Client: The target is a histidine kinase from unclassified Thioclava, possibly a single domain: MKASETSNLLLVDPARELPSSLKEISGQAIQVLQYDQITAQKMVKLRPELVLAPLLSERFDILDLAKRLEEFGFTGKLRAYSRPLPNISAIRQEVRAAHPQLDFDIFTLPVDEFRDN

The starting minibinder is: FMYLFLAMIILVDKARDASDEEVDVLLEQFERLYRKIEEAKEEVTDERLRRQLDRMMERIQRQIDYFRRRRNQ

The predicted pose of the binder on its target:
Amino acid sequence: MKASETSNLLLVDPARELPSSLKEISGQAIQVLQYDQITAQKMVKLRPELVLAPLLSERFDILDLAKRLEEFGFTGKLRAYSRPLPNISAIRQEVRAAHPQLDFDIFTLPVDEFRDN
Amino acid sequence: FMYLFLAMIILVDKARDASDEEVDVLLEQFERLYRKIEEAKEEVTDERLRRQLDRMMERIQRQIDYFRRRRNQ
Repeated sequence: MKASETSNLLLVDPARELPSSLKEISGQAIQVLQYDQITAQKMVKLRPELVLAPLLSERFDILDLAKRLEEFGFTGKLRAYSRPLPNISAIRQEVRAAHPQLDFDIFTLPVDEFRDN
Repeated sequence: FMYLFLAMIILVDKARDASDEEVDVLLEQFERLYRKIEEAKEEVTDERLRRQLDRMMERIQRQIDYFRRRRNQ
């Protein structure tokens, strides 16, 4: 049986505090950590099936995160989000090549004529 | 408002590998997300943000249309 309600989502370095409605809309239990708080002990306890993170932040890029997750034994889904960039395919390929045990993909946020928020 | 983007990503990712058993649940979740975005848009006067919300609604509508067709098969 797939553990949809018991699926744990780990959200790394969100820009701000998340409202409880995200759990209601998504149907998933959400755990939040800052990048520096990710430890092997936390990963074993949380056992997330999906890790969602920004492609770039001031503390890490997605390659840093992928390496840390793999070092701690994570082999699930890693999903990055960013604004559209011309090199998204190259980044996706680079991360997948370096971390073939991760199910990696990148989502782009909608863009208007004035760039994203 | 950022949580609406995150919810969309989560649901779109779930939709990629959705089983037949998940169709009705995902359809309900996408429809709920659509309504939440409509509500948020009513409070927004910034034209850039309104267009961004419209694009999200368009993408969600495509998922809704897809799952409605899949349910009817």

Consultant: All structures and outcomes here are computed predictions, untested by experiment.

Client: The first step is Y3W+F5Y+M8A+K36M. Y3 touches target P19, F5 target L109 and P110, and K36 target I25; M8 has no steady contact.

Consultant: It ties with the start in silico and is set aside. W3 adds target S21 and Y5 target V111, apparently without net benefit.

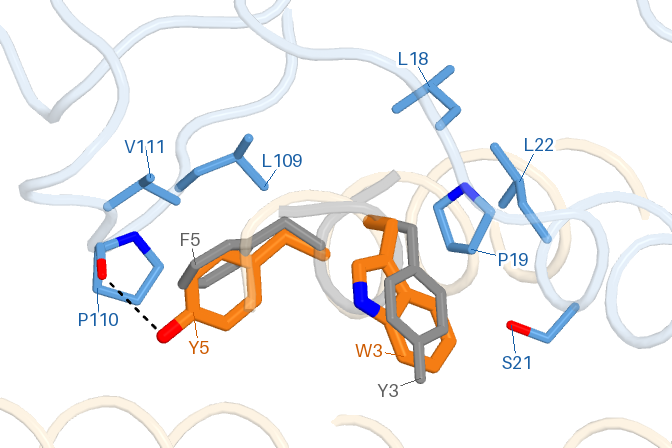
Y3W+F5Y near target P19, S21 and P110, with old side chains gray, new ones orange and target residues blue. Only one of the repeated predictions is pictured each time, with dashes for its possible hydrogen bonds; the description keeps to bonds found in a majority of the models.

Client: What about F1P+K36F? Only K36 touches the target, at I25.

Consultant: This outperforms the start in silico and is kept. F36 covers target S21 and I25, probably suiting that partly nonpolar surface better than lysine, though the contactless P1 may contribute.

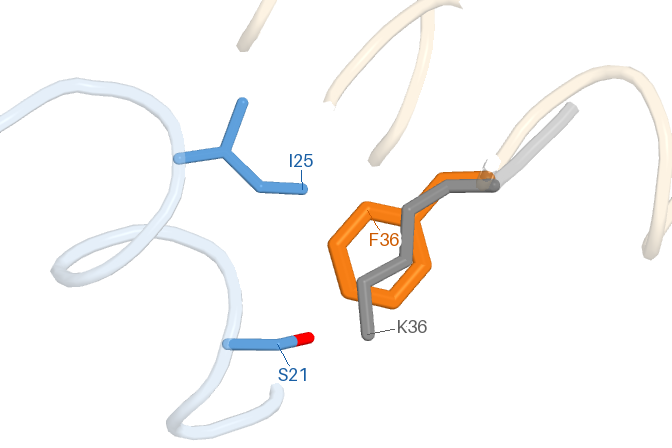
K36F beside target S21 and I25.

Client: And L11E+K14H+F36Y+Q52M? L11 and K14 sit by target S26, F36 meets target I25, and Q52 hydrogen-bonds to target P110's backbone.

Consultant: In silico it greatly underperforms the best design so far. No reliable pose emerges, so contacts cannot identify the cause.

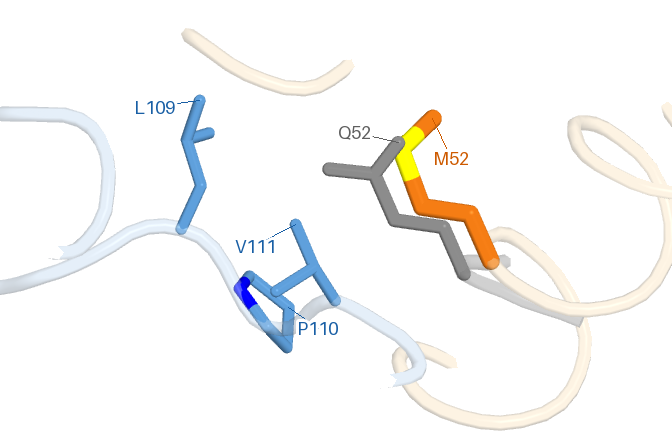
Q52M near target P110, overlaid on the earlier pose.

Client: How does Q29D+L33Q fare? In binder helix 2, Q29 grazes target I25 through G27, and L33 rests on target I25.

Consultant: It underperforms in silico. Neither new residue holds a contact, plausibly because polar side chains cover isoleucine poorly.

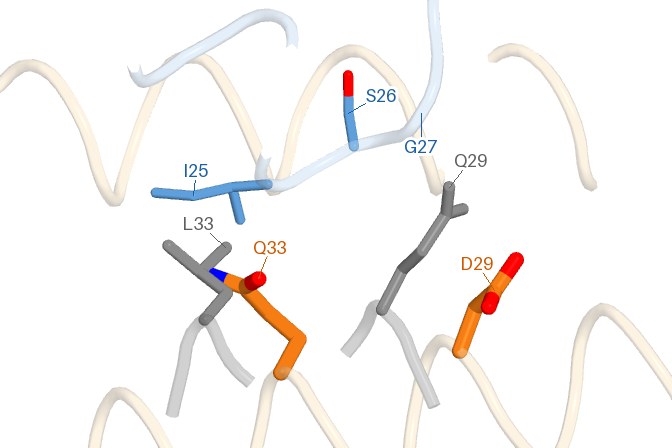
Q29D+L33Q beside target I25, S26 and G27.

Client: Next is F5R+L6Y+R55K+R59K. F5, R55 and R59 all touch target P110; L6 sits against target L11, L52 and Y81.

Consultant: The result is level in silico, so nothing carries forward. Y6 hydrogen-bonds to target Y81 and the target A15 backbone, but lost packing on target P110 may offset that.

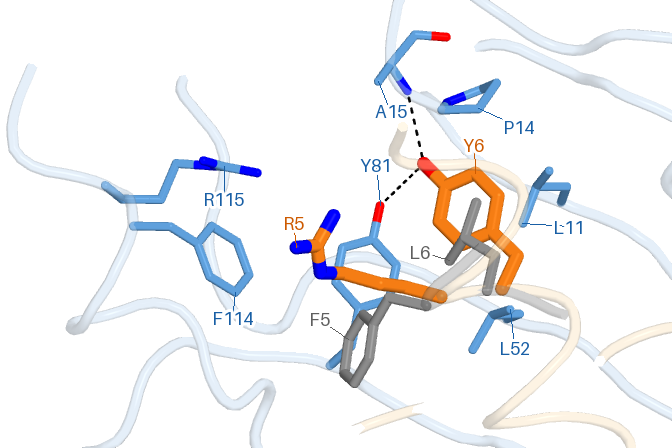
F5R+L6Y near target A15, Y81 and F114.

Client: What of F5Y+V12I+I37T+L49K? F5 spans target Y81 and F107 through P110, V12 touches target F107, and the others lack contacts.

Consultant: It outperforms in silico, becoming the best design so far. Y5 and the unchanged binder M2 reach target E113, while K49 meets target D112. Polar groups may suit this acidic stretch, though no replacement is isolated.

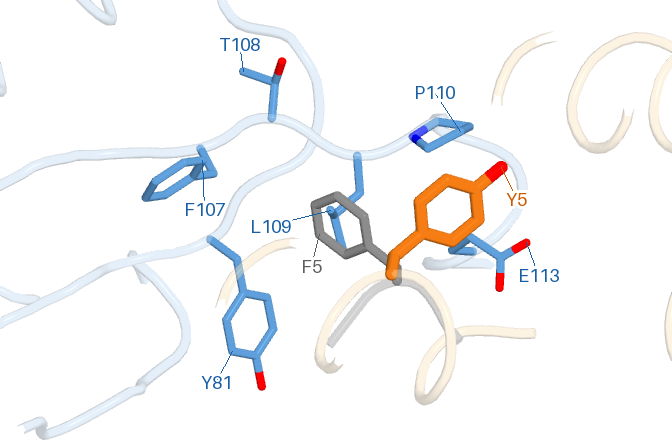
F5Y among target Y81, L109, P110 and E113.

Client: And Q29E+K49F? Q29 hydrogen-bonds to target S26's backbone, and K49 lies against target D112.

Consultant: This underperforms heavily in silico. E29 only brushes target S26, F49 shifts to target F114, and binder M2 and Y5 lose target E113. Disruption at either site could be responsible.

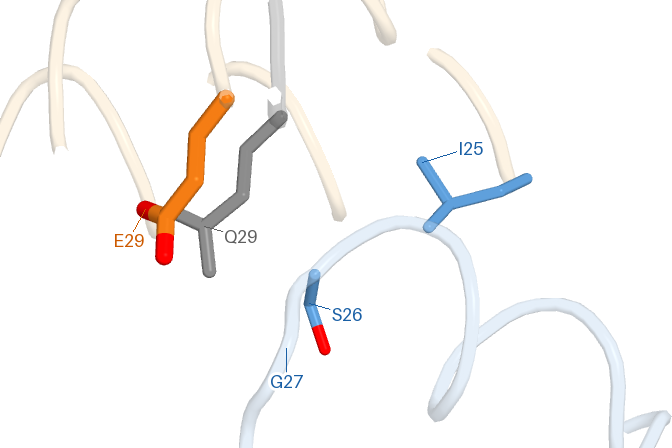
Q29E beside target S26.

Client: What does M2R+Q52K do? M2 nestles against target L109, E113 and F114, and Q52 against target P110.

Consultant: It underperforms in silico, despite salt bridges from R2 to target D116 and K52 to target D112. Methionine's lost nonpolar packing may matter more than the added charge pairs.

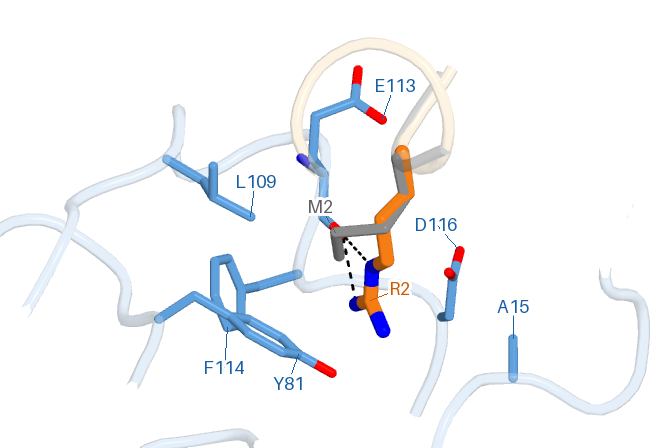
M2R near target L109, F114 and D116.

Client: Then L11K+D13Q? L11 skims target I25 and S26; D13 forms salt bridges with target K77 and R79.

Consultant: The pair underperforms sharply in silico, with no dependable pose. Neutral glutamine cannot form those bridges, a likely cause, although binder K11 may also hurt.

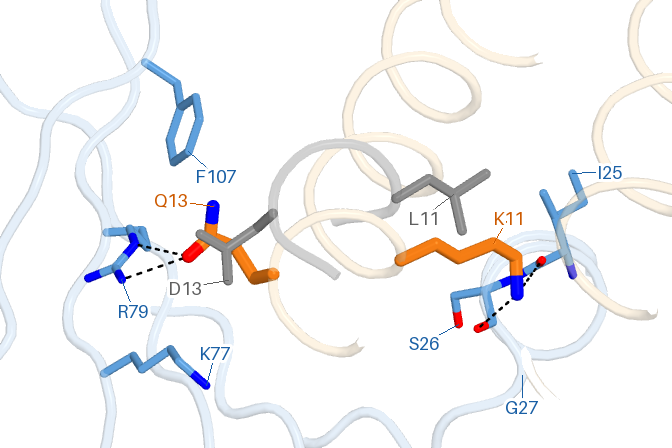
L11K+D13Q near target S26, K77 and R79.

Client: How about Q52N alone? Q52, in binder helix 3, touches target P110.

Consultant: It outperforms in silico and carries forward. N52 keeps that contact and hydrogen-bonds to target D112, suggesting the shorter side chain places its amide better.

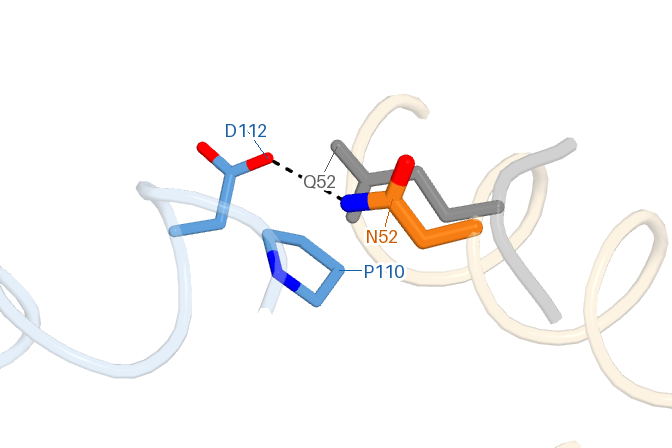
Q52N beside target P110 and D112.

Client: And V25T? V25, in binder helix 2, has no steady target contact.

Consultant: Little changes in silico, so valine stays. Threonine is similar in size and also makes no contact, which probably explains the tie.

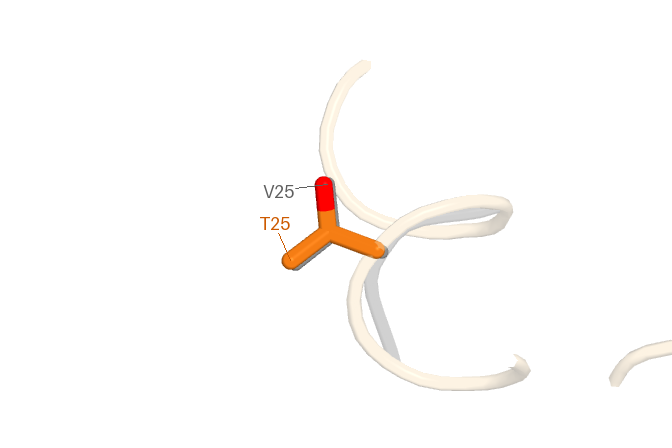
V25T, with no target residue close enough to draw.

Client: Next comes Y3W+D17T+D54Q+Q63H. Y3 meets target P19, D17 grazes target K77, and the others lack contacts.

Consultant: It roughly matches the best design so far in silico and is dropped. W3 adds target S21, L22 and I25, while binder A7 loses target I25, so packing may merely be redistributed.

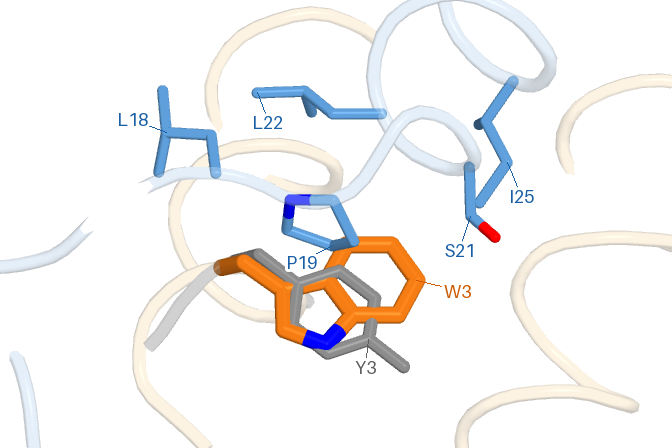
Y3W near target P19, S21, L22 and I25.

Client: What about L6S+A7V+K14E+F36Y? L6 touches target L52 and Y81, A7 and F36 share target I25, and K14 contacts target S26 and Q28.

Consultant: In silico it underperforms by a wide margin, and its placement is uncertain. Serine may forfeit hydrophobic packing, but any of these replacements could contribute.

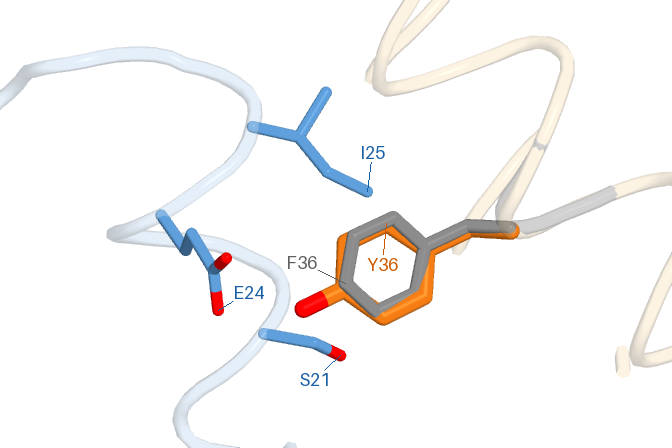
F36Y near target S21, E24 and I25, overlaid on the earlier pose.

Client: And R32F+F36H? Both old residues touch target E24 and I25, with R32 hydrogen-bonding to the former's backbone.

Consultant: They come out even in silico and are not kept. Both new rings still cover target I25, which may matter more than the lost bond.

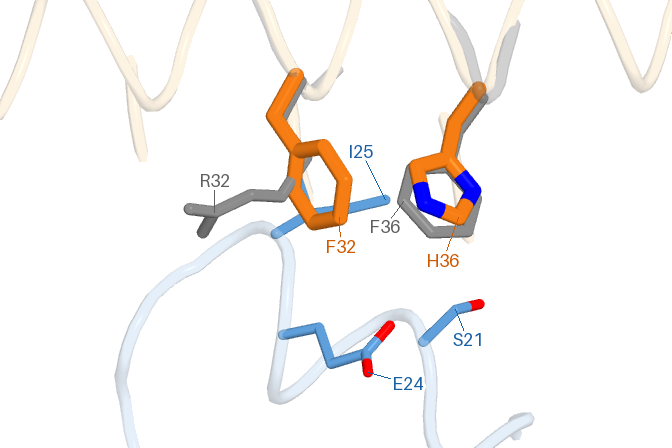
R32F+F36H beside target S21, E24 and I25.

Client: How does L6T+K14Q+Q29S+R32M do? L6 meets target L52 and Y81; the others hydrogen-bond to the target backbone at S26 or E24.

Consultant: It underperforms in silico. T6 touches only target L22, and those bonds disappear, though S29 gains one to target I25's backbone. Threonine may be too small and polar, but the effects are entangled.

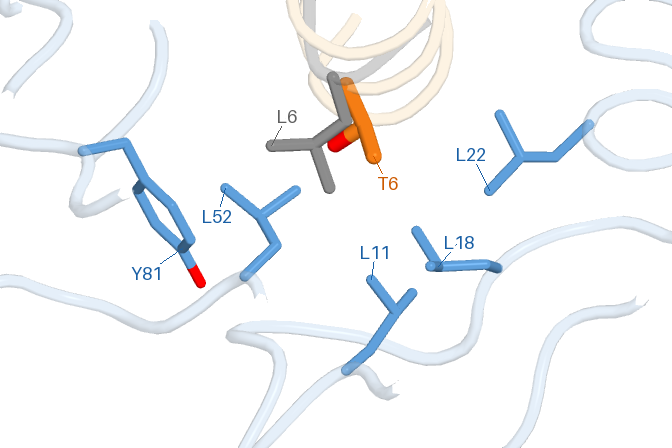
L6T among target L22, L52 and Y81.

Client: What of M8A+K14L+S19T+E22D? Only K14 contacts the target, at Q28 and the S26 backbone.

Consultant: This step outperforms in silico and is kept. L14 lies against target M1, A3 and Q28, D22 hydrogen-bonds to target S4, and binder E21 pairs with target K2. Engaging the target's N-terminal segment probably helps, though no single replacement can take credit.

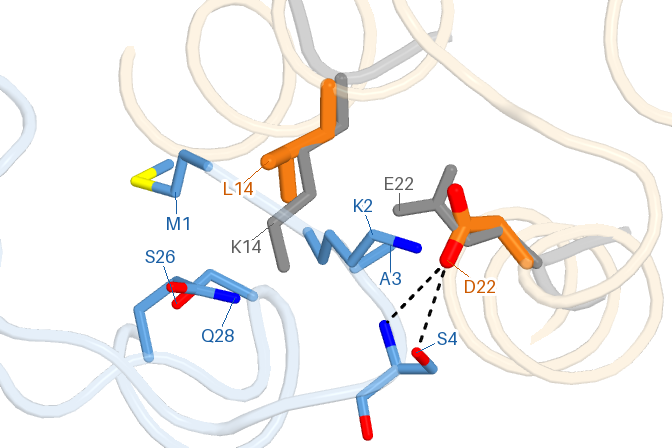
K14L+E22D near target M1 through S4 and Q28.

Client: And M2L+Y3F+E21R+N52F? M2 touches target L109, E113 and F114, Y3 target P19, E21 target K2 and S4, and N52 target P110 and D112.

Consultant: It underperforms severely in silico. L2 makes only glancing contact, R21 puts positive charge beside target K2, and F52 loses the bond to target D112. Each plausibly contributes.

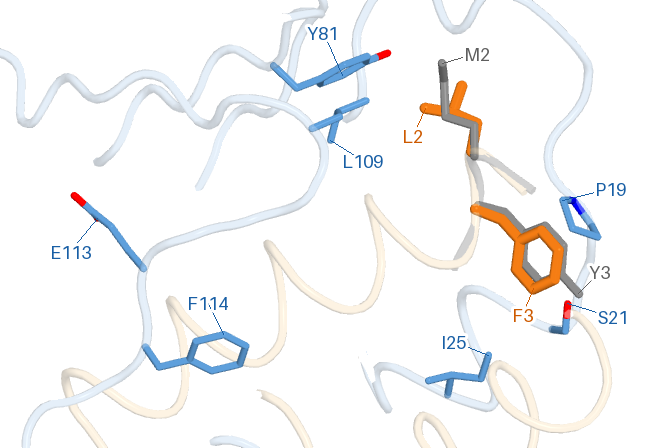
M2L+Y3F near target P19, I25, L109 and F114.

Client: Which design is best overall?

Consultant: The one carrying F1P+F5Y+M8A+V12I+K14L+S19T+E22D+K36F+I37T+L49K+Q52N, which far outperforms the start in silico and has a confidently predicted interface: PMYLYLAAIILIDLARDATDEDVDVLLEQFERLYRFTEEAKEEVTDERKRRNLDRMMERIQRQIDYFRRRRNQ

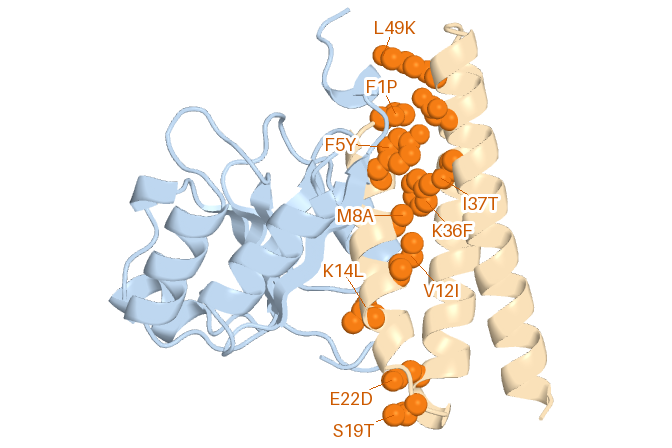
The final complex, with the target pale blue, the binder pale orange and changed side chains as orange spheres.

Client: What does this target want from a binder?

Consultant: The predictions favor a hydrophobic face on binder helix 1: L6, I9 and I10 against target L52, Y81 and F107, with binder M2 on target L109 and F114. Alongside, binder D13 supplies an acid for target K77 and R79, while binder L33 and F36 give target I25 nonpolar cover.

At the edges, they favor well-placed polar groups, most clearly binder N52 at target D112. Support for binder Q29 at target S26, binder Y5 and K49 by target E113 and D112, and binder E21, D22 and nonpolar L14 along the target's N-terminus comes only from combined replacements.

With that same caveat, the predictions disfavor small polar residues at binder position 6, charges at 2 and 11, acids at 29, glutamine at 33, and losing the acids at 13 or 21. Extra contacts alone do not guarantee stronger predicted binding.